Designing a minibinder against a Paracoccus methyltransferase

The target is a class I SAM-dependent methyltransferase from Paracoccus, or possibly one domain of it. The site lies near its C-terminus and comprises a short helix, a strand and adjoining loops.

Target sequence: MDWNARFEGKTFHYGRSPAAFVRDHMVGLGQGARVLTIAEGEGRNAVWLARQGYHVTAIEPTEAGRAKALDLAARHDVKLDWRSETLDGFDWPDCSFDAALGCFFQFASPDFRSRILAGLGRSVRSGGQVFLHGFSTRQMANSSGGPKIEEQLWTVPVILAAYPRWQVIRAQDYDAVLDEGPGHSGPAALVDVIVGKPD

Starting binder, 74 residues: MSLEEYIEKVLKAGEIGQQAFYKAIAELITFLKDRGVDTKIIKDFTLYLDSGKLTKEKFNRYVEKVRRALEAAQ

A model of the two together, with the target as the first chain:
């Protein structure tokens, strides 16, 4: 997948607004909360998080995504710690964040996904939270986004298996109608997982 | 815990609630992965369990396939 080409042009492929999951569940982390977000793309989630008063570190390798995200951040008078890095071989920070967000990273095969999930977990402090949102295996029946490769789609138990003995705060597989730009539009099957890191 | 004990935990958790059910399946997945069971076998079995549409014949076939995969990985 050529993600840089996908983000070229003036149209935001996933829209300018945060994913509903991010808006609904990532309020109330506290002023100055340190938030890591990955596969950020065009910056829609990172910018919204920064607008809540959080210190946001965003990982996205594409220059086109960076350009759009920084423009969006400037329009909202917020700053991002934007890191133009790939996740393959990424040196994940240790216990540095209050929360980590992994939203729609379905490009990852099961092994790569497991490494990303582990990295997100290592990145948050004791008592911190990992927020995960993506397409369910039931998305195979939809055309509103995500890969047509079942192993890259999620079930709740597969995602929870990355976090043995963590507190399960939210775990749902559900239907919704997405309105998140051309890339995420229409009926969708989604997975939410929110877990808390034990002391 | 044995494979059979993990499976029984999943079935009992299904009677308790959806979150308990998901967590029990996640524990089963971890158990199988830690013992080197092929990821496709784990996926197929745990998707079947998650479906909630169990029949005696399919259930027994899946359990036997997983048991053989555990033995082969040992």
């Amino acid at each position: 997948m050529d993600w840089n080409a996908r983000f070229e042009g003036k149209t935001f492929h996933y829209g300018r607004s945060p994913a509903a999951f991010v808006r609904d569940h990532m309020v109330g982390l506290g002023q100055g909360a340190r938030v890591l977000t990955i596969a950020e793309g065009e910056g829609r989630n990172a910018v919204w998080l920064a607008r809540q008063g959080y210190h946001v570190t965003a990982i996205e390798p594409t220059e086109a995504g960076r350009a759009k995200a920084l423009d969006l951040a400037a329009r909202h008078d917020v700053k991002l710690d934007w890191r133009s890095e790939t996740l393959d071989g990424f040196d994940w920070p240790d216990c540095s964040f209050d929360a980590a967000l992994g939203c729609f990273f379905q490009f990852a095969s099961p092994d790569f996904r497991s490494r990303i999930l582990a990295g997100l977990g290592r990145s948050v402090r004791s008592g911190g939270q990992v927020f995960l949102h993506g397409f369910s295996t039931r998305q195979m029946a939809n055309s509103s986004g995500g890969p047509k490769i079942e192993e890259q789609l999620w079930t709740v138990p597969v995602i929870l298996a990355a976090y043995p003995r963590w507190q399960v705060i939210r775990a749902q597989d559900y239907d919704a109608v997405l309105d998140e730009g051309p890339g995420h539009s229409g009926p969708a099957a989604l997975v939410d997982v929110i877990v808390g890191k034990p002391d | 815990m044995s494979l059979e004990e993990y499976i029984e935990k999943v079935l009992k958790a299904g009677e308790i609630g959806q979150q308990a059910f998901y967590k029990a399946i996640a524990e089963l997945i971890t158990f199988l992965k830690d013992r080197g069971v092929d990821t496709k076998i784990i996926k197929d079995f745990t998707l079947y369990l998650d479906s909630g549409k169990l029949t005696k014949e399919k259930f027994n076939r899946y359990v036997e396939k997983v048991r053989r995969a555990l033995e082969a990985a040992q």

The target's helix contributes Val156, Pro157, Val158, Leu160 and Ala161, its strand runs from Val168 to Asp173, and its loops supply Thr155, Pro164 and Arg165. Below, residues numbered above 100 are always the target's, and the rest are the binder's.

Every structure and binding outcome here is computed; nothing has been measured. Each candidate is made from, and compared with, the incumbent, the best design so far.

Candidate 1. Once p.Gln19Tyr is in the sequence, predicted affinity is lower. Gln19, in helix 2, rests on Val168 and hydrogen-bonds to its backbone. Tyrosine reaches further along the strand, touching Val168, Arg170 and Ala171 and bonding to the backbone of Ile169 and Ala171. The added contacts do not explain the loss.

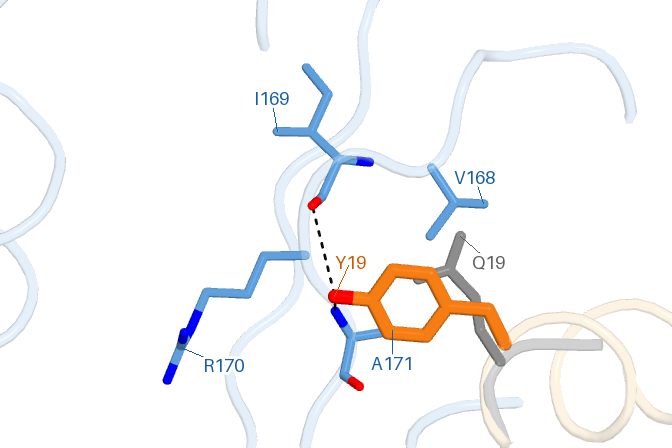
p.Gln19Tyr beside target Val168 to Ala171, with the old side chain gray, the new one orange and target residues blue. Here and below, any dashes link polar atoms that lie close in one sampled model; the text counts only contacts that most of the models share.

Candidate 2. The binder bearing p.Leu47Phe is predicted to stick better than the incumbent, and replaces it. Leu47, in helix 3, only grazes Thr137, Glu150 and Thr155, whereas the ring settles against Thr155. The binder also repositions: Gln18 bonds to the backbone of Asp173 and Gln19 to that of Ile169 and Ala171, while Gln19 loses its Val168 packing and Ala26 leaves Pro157 and Leu160. The gain may owe as much to these strand bonds as to the ring.

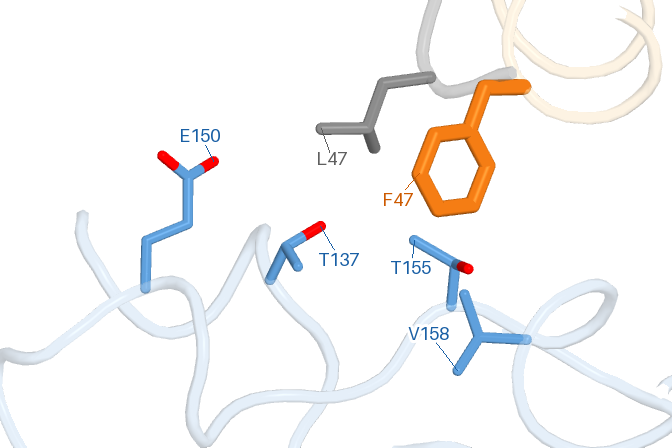
p.Leu47Phe with target Thr137, Glu150, Thr155 and Val158.

Candidate 3. If p.Tyr22Trp is applied, predicted binding goes down sharply. Tyr22, in helix 2, lies against Val156, Pro157 and Ala171, bridging the target's helix and strand. With tryptophan, the binder cannot be placed reliably. The larger ring probably does not fit that space.

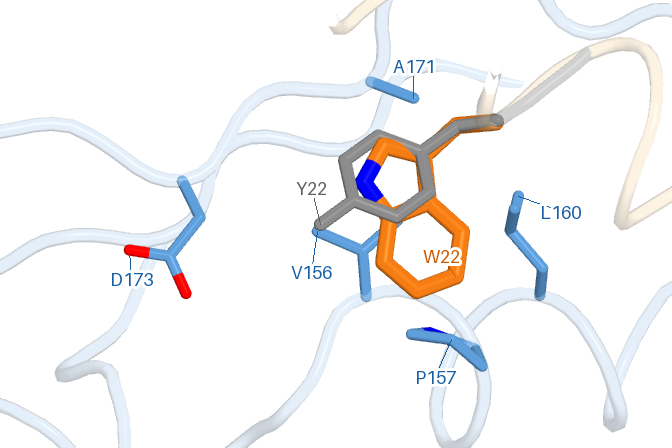
p.Tyr22Trp laid onto the earlier pose, near target Val156, Pro157, Leu160, Ala171 and Asp173.

Candidate 4. The p.Thr46Ile variant is expected to lose much of its affinity. Thr46, in helix 3, just brushes Pro157, and isoleucine presses against it. Ala26 gains Leu160 and Ile29 gains Pro157, but Thr30 loses its bond to the Arg165 backbone and Lys33 leaves Pro164. Extra bulk here may tilt the binder away from the loop.

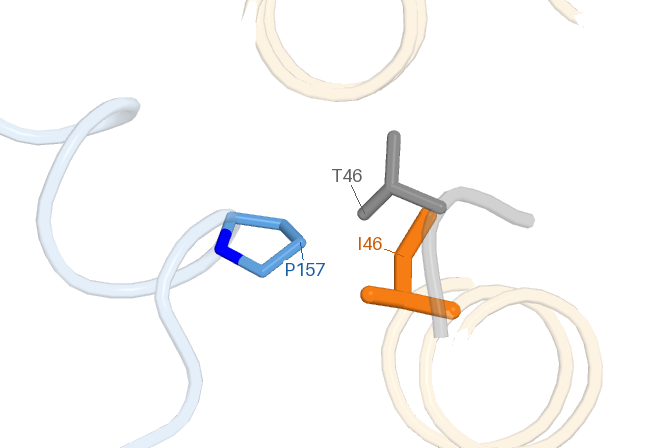
p.Thr46Ile beside target Pro157.

Candidate 5. With p.Ile29Val in place, modelled affinity is far lower. Ile29, in helix 2, covers Leu160 and Ala161. Valine, one carbon smaller, reaches only Ala161, and Lys33 loses Pro164. This nonpolar patch seems to need isoleucine's full reach.

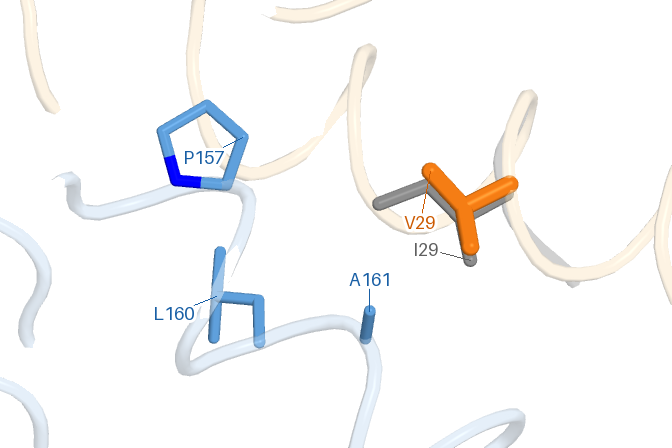
p.Ile29Val with target Pro157, Leu160 and Ala161.

Candidate 6. The binder bearing p.Tyr22Ile is predicted to hold far less well than the incumbent. No dependable binding arrangement emerges once the tyrosine against Val156, Pro157 and Ala171 is gone. Since tryptophan also fares badly, the position apparently depends on tyrosine's size and shape, beyond simple hydrophobicity.

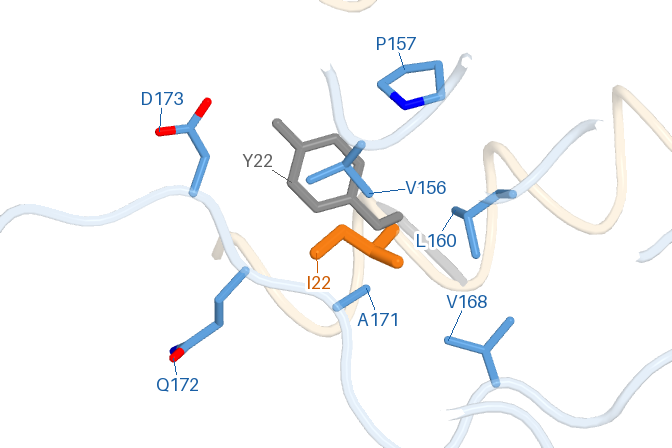
p.Tyr22Ile laid onto the earlier pose, near target Val156, Pro157, Leu160, Val168 and Ala171.

Candidate 7. If p.Ile25Glu is applied, computed binding falls steeply. Ile25, in helix 2, sits on Pro157, and with glutamate the model finds no convincing complex. A proline ring offers a carboxylate nothing to bond with, so burying the charge there is probably costly.

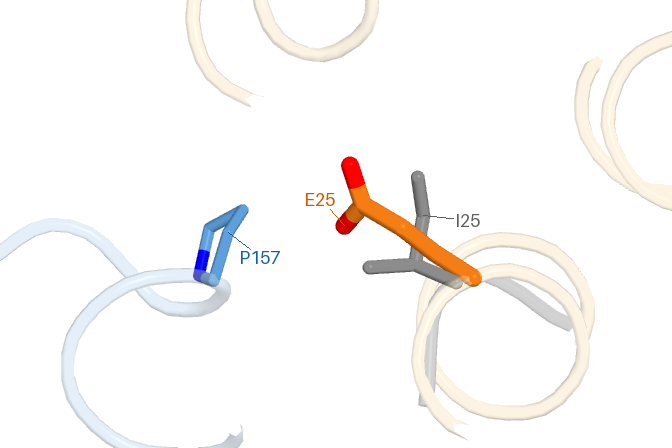
p.Ile25Glu laid onto the earlier pose, beside target Pro157.

Candidate 8. The p.Gln19Met variant is predicted to lose affinity. Methionine touches Val168 and Ala171 but cannot reproduce glutamine's bonds to the Ile169 and Ala171 backbone. The binder moves, bringing Ala26 onto Pro157, Leu160 and Ala161, while Gln18 releases Asp173 and Thr30 releases Arg165. The strand seems to prefer a slim amide, since tyrosine bonds to it and still does worse.

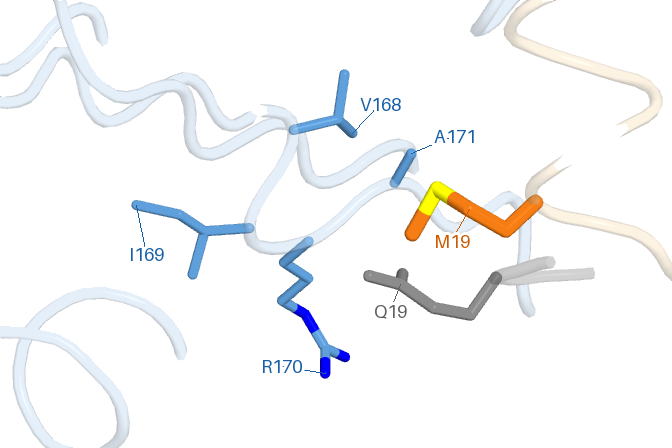
p.Gln19Met along target Val168 to Ala171.

Candidate 9. Once p.Gln19Ile + p.Lys23Met is in the sequence, predicted affinity is much lower. Ile19 trades the strand bonds for nonpolar contact with Val168 and Ala171, and Met23, also in helix 2, rests on Val168 as lysine does. The binder shifts, with Ala26 and Ile29 gaining contact with the target's helix as Gln18 and Thr30 lose their bonds. This resembles candidate 8, but neither swap can be blamed alone.

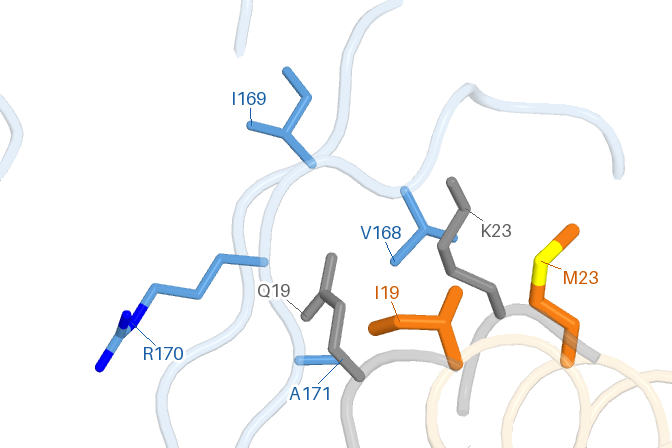
p.Gln19Ile + p.Lys23Met along target Val168 to Ala171.

Candidate 10. The binder bearing p.Thr30Trp + p.Lys33Tyr is expected to stick far worse than the incumbent. In helix 2, Thr30 bonds to the backbone of Arg165 and Lys33 to that of Ala161. The rings keep the contacts with Arg165 and Pro164, respectively, but make neither bond. Lost bonds or added bulk could be responsible, at either position.

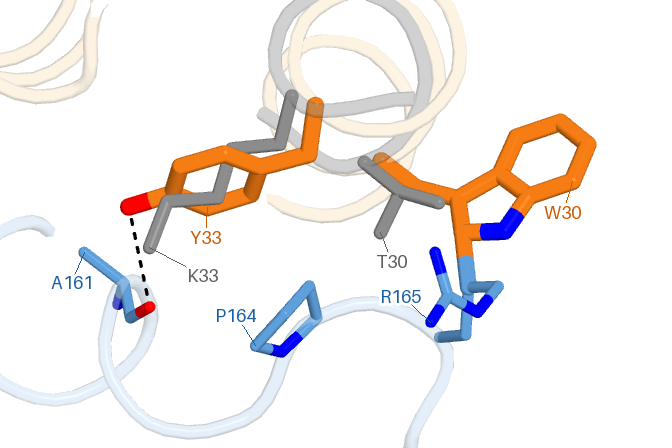
p.Thr30Trp + p.Lys33Tyr with target Ala161, Pro164 and Arg165.

Candidate 11. If p.Thr30Val is applied, predicted binding stays about flat, and the incumbent remains. Valine has threonine's shape without its hydroxyl, and touches Ala161 instead of bonding to Arg165. Gln18 and Gln19 lose their strand bonds, while Gln19 gains packing with Val168 and Ala26 with Pro157 and Leu160. These changes apparently balance, so the Thr30 bond looks dispensable when the side chain stays small.

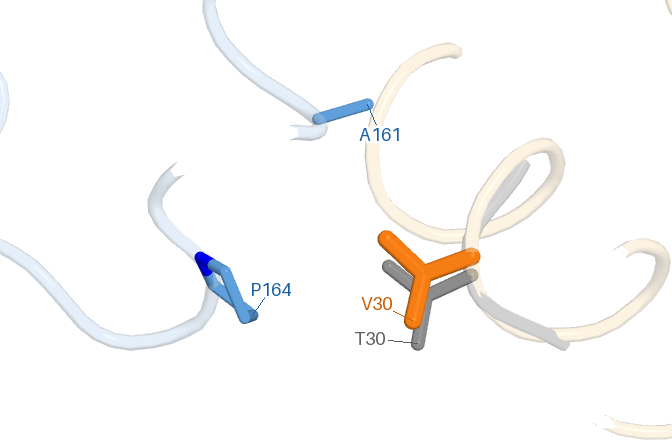
p.Thr30Val near target Ala161 and Pro164, with the old binder laid onto the new pose.

Candidate 12. The p.Lys43Ile variant is predicted to gain affinity and becomes the incumbent. Lys43, in helix 3, forms a salt bridge with Glu150 in the starting design but by now has no stable partner. Isoleucine lightly touches Val158 and Ala161. So little contact explains little, though a shorter side chain may sit more easily here.

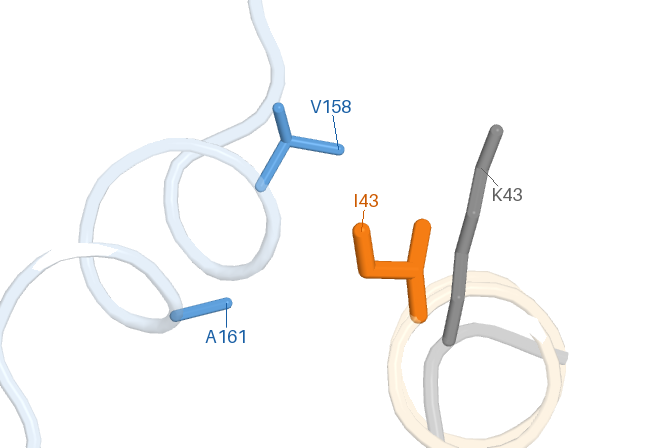
p.Lys43Ile with target Val158 and Ala161.

Candidate 13. With p.Ile43Trp in the sequence, modelled affinity is lower. Tryptophan replaces isoleucine's light touch with broad contact over Thr137, Glu150, Glu151, Thr155 and Val158, but Gln19 loses Arg170 and Thr46 loses Pro157. A large group at the edge may disturb how the centre is seated.

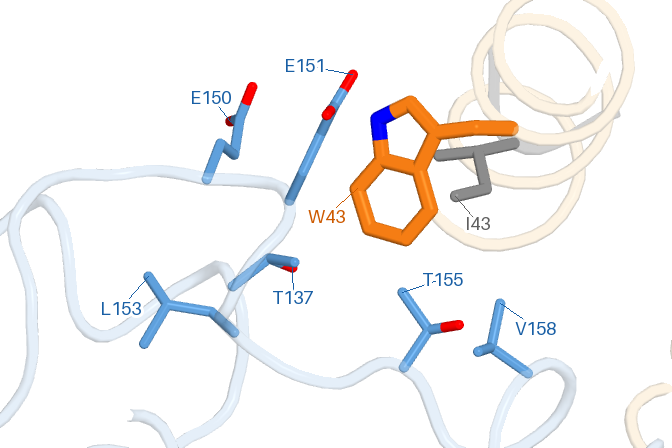
p.Ile43Trp among target Thr137, Glu150, Glu151, Thr155 and Val158, with the old binder laid onto the new pose.

Candidate 14. The binder bearing p.Asp50Lys is predicted to bind far more weakly than the incumbent. Asp50, in helix 3, lies against Pro157, and the lysine version yields no trustworthy placement. Greater length or reversed charge may be the cause; the proline contact cannot tell us which.

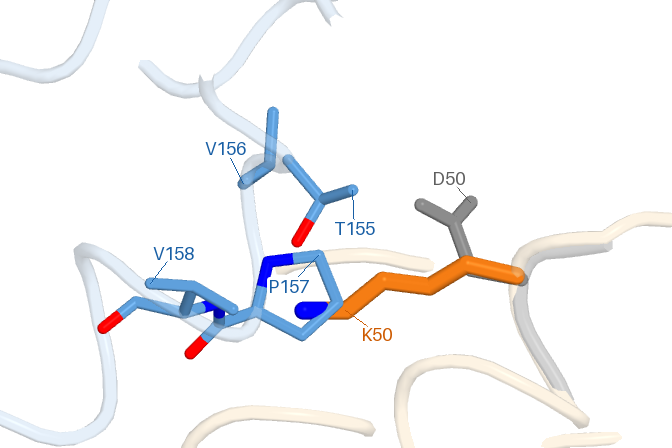
p.Asp50Lys laid onto the earlier pose, beside target Thr155 to Val158.

Candidate 15. If p.Gly14Arg + p.Lys23Glu is applied, predicted binding goes up, and both swaps carry forward. Position 14, in helix 1, has no lasting target contact before or after, and Glu23 rests on Val168 as lysine does. The contacts therefore do not explain the gain. Replacing glycine may steady the helix, or glutamate may suit the nearby target arginines, but the swaps are not tested separately.

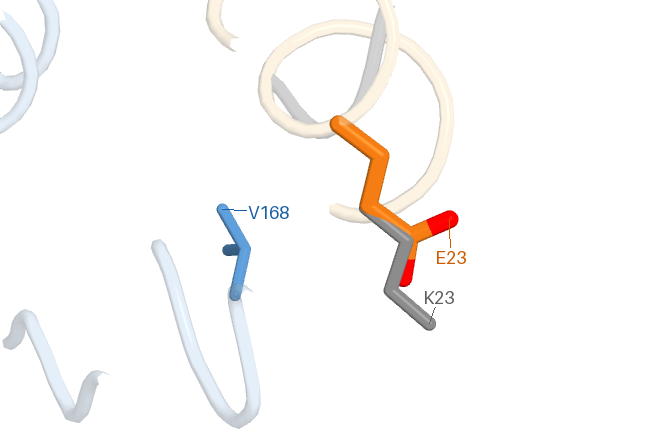
p.Lys23Glu beside target Val168.

Candidate 16. The p.Ile43Asp + p.Phe47Asn variant is expected to gain affinity and becomes the incumbent. Ile43 lies against Ala161, whereas Asp43 meets Val158. Asn47 keeps phenylalanine's contact with Thr155 and adds a hydrogen bond to it. Elsewhere, Gln19 bonds to the Val168 backbone, Ile29 gains Pro157 and Lys33 gains packing with Ala161. Compact polar residues plausibly suit this edge, though the credit cannot be divided.

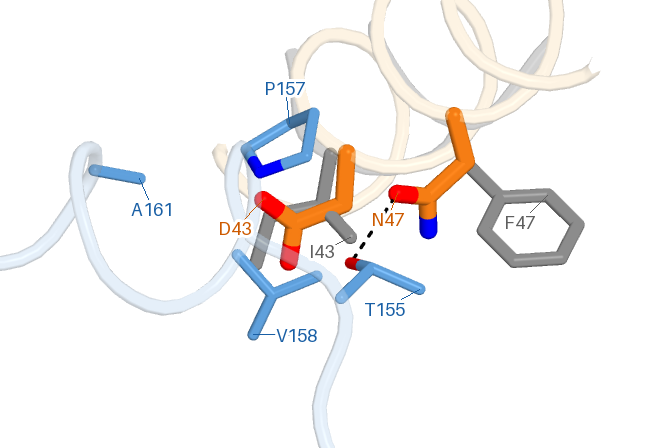
p.Ile43Asp + p.Phe47Asn with target Thr155, Pro157, Val158 and Ala161.

The best design overall is candidate 16, which differs from the start by p.Gly14Arg + p.Lys23Glu + p.Lys43Asp + p.Leu47Asn. It is predicted to bind far better than the start, with a confidently modelled interface.

Final binder: MSLEEYIEKVLKAREIGQQAFYEAIAELITFLKDRGVDTKIIDDFTNYLDSGKLTKEKFNRYVEKVRRALEAAQ

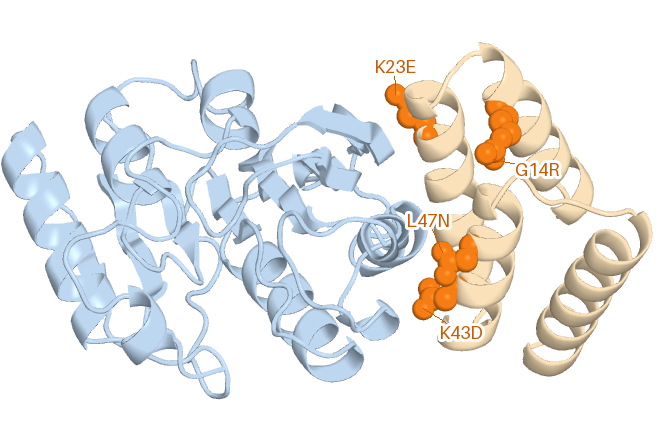
The final complex, with the target pale blue, the binder pale orange and the side chains that differ from the start as orange spheres.

What does this target want? The predictions favor a closely fitted centre around Pro157: tyrosine at binder position 22, isoleucine at 25 and 29, and compact Thr46 and Asp50. Along the strand they favor glutamine at 19, bonding to the backbone of Val168, Ile169 and Ala171, with Gln18 reaching Asp173 and Glu23 resting on Val168. At the loop, the final model has a small residue at 30, Lys33 against Pro164 and Asp34 in a salt bridge with Arg165. Near Thr155 and Val158, the favored pair is Asp43 with a hydrogen-bonding Asn47.

The predictions argue against reshaping Tyr22, shortening Ile29, putting glutamate at 25 or lysine at 50, and replacing Gln19 with hydrophobic residues. They also discourage tryptophan at 43, isoleucine at 46 and paired aromatics at 30 and 33. On this surface, more contact often fails to improve predicted binding.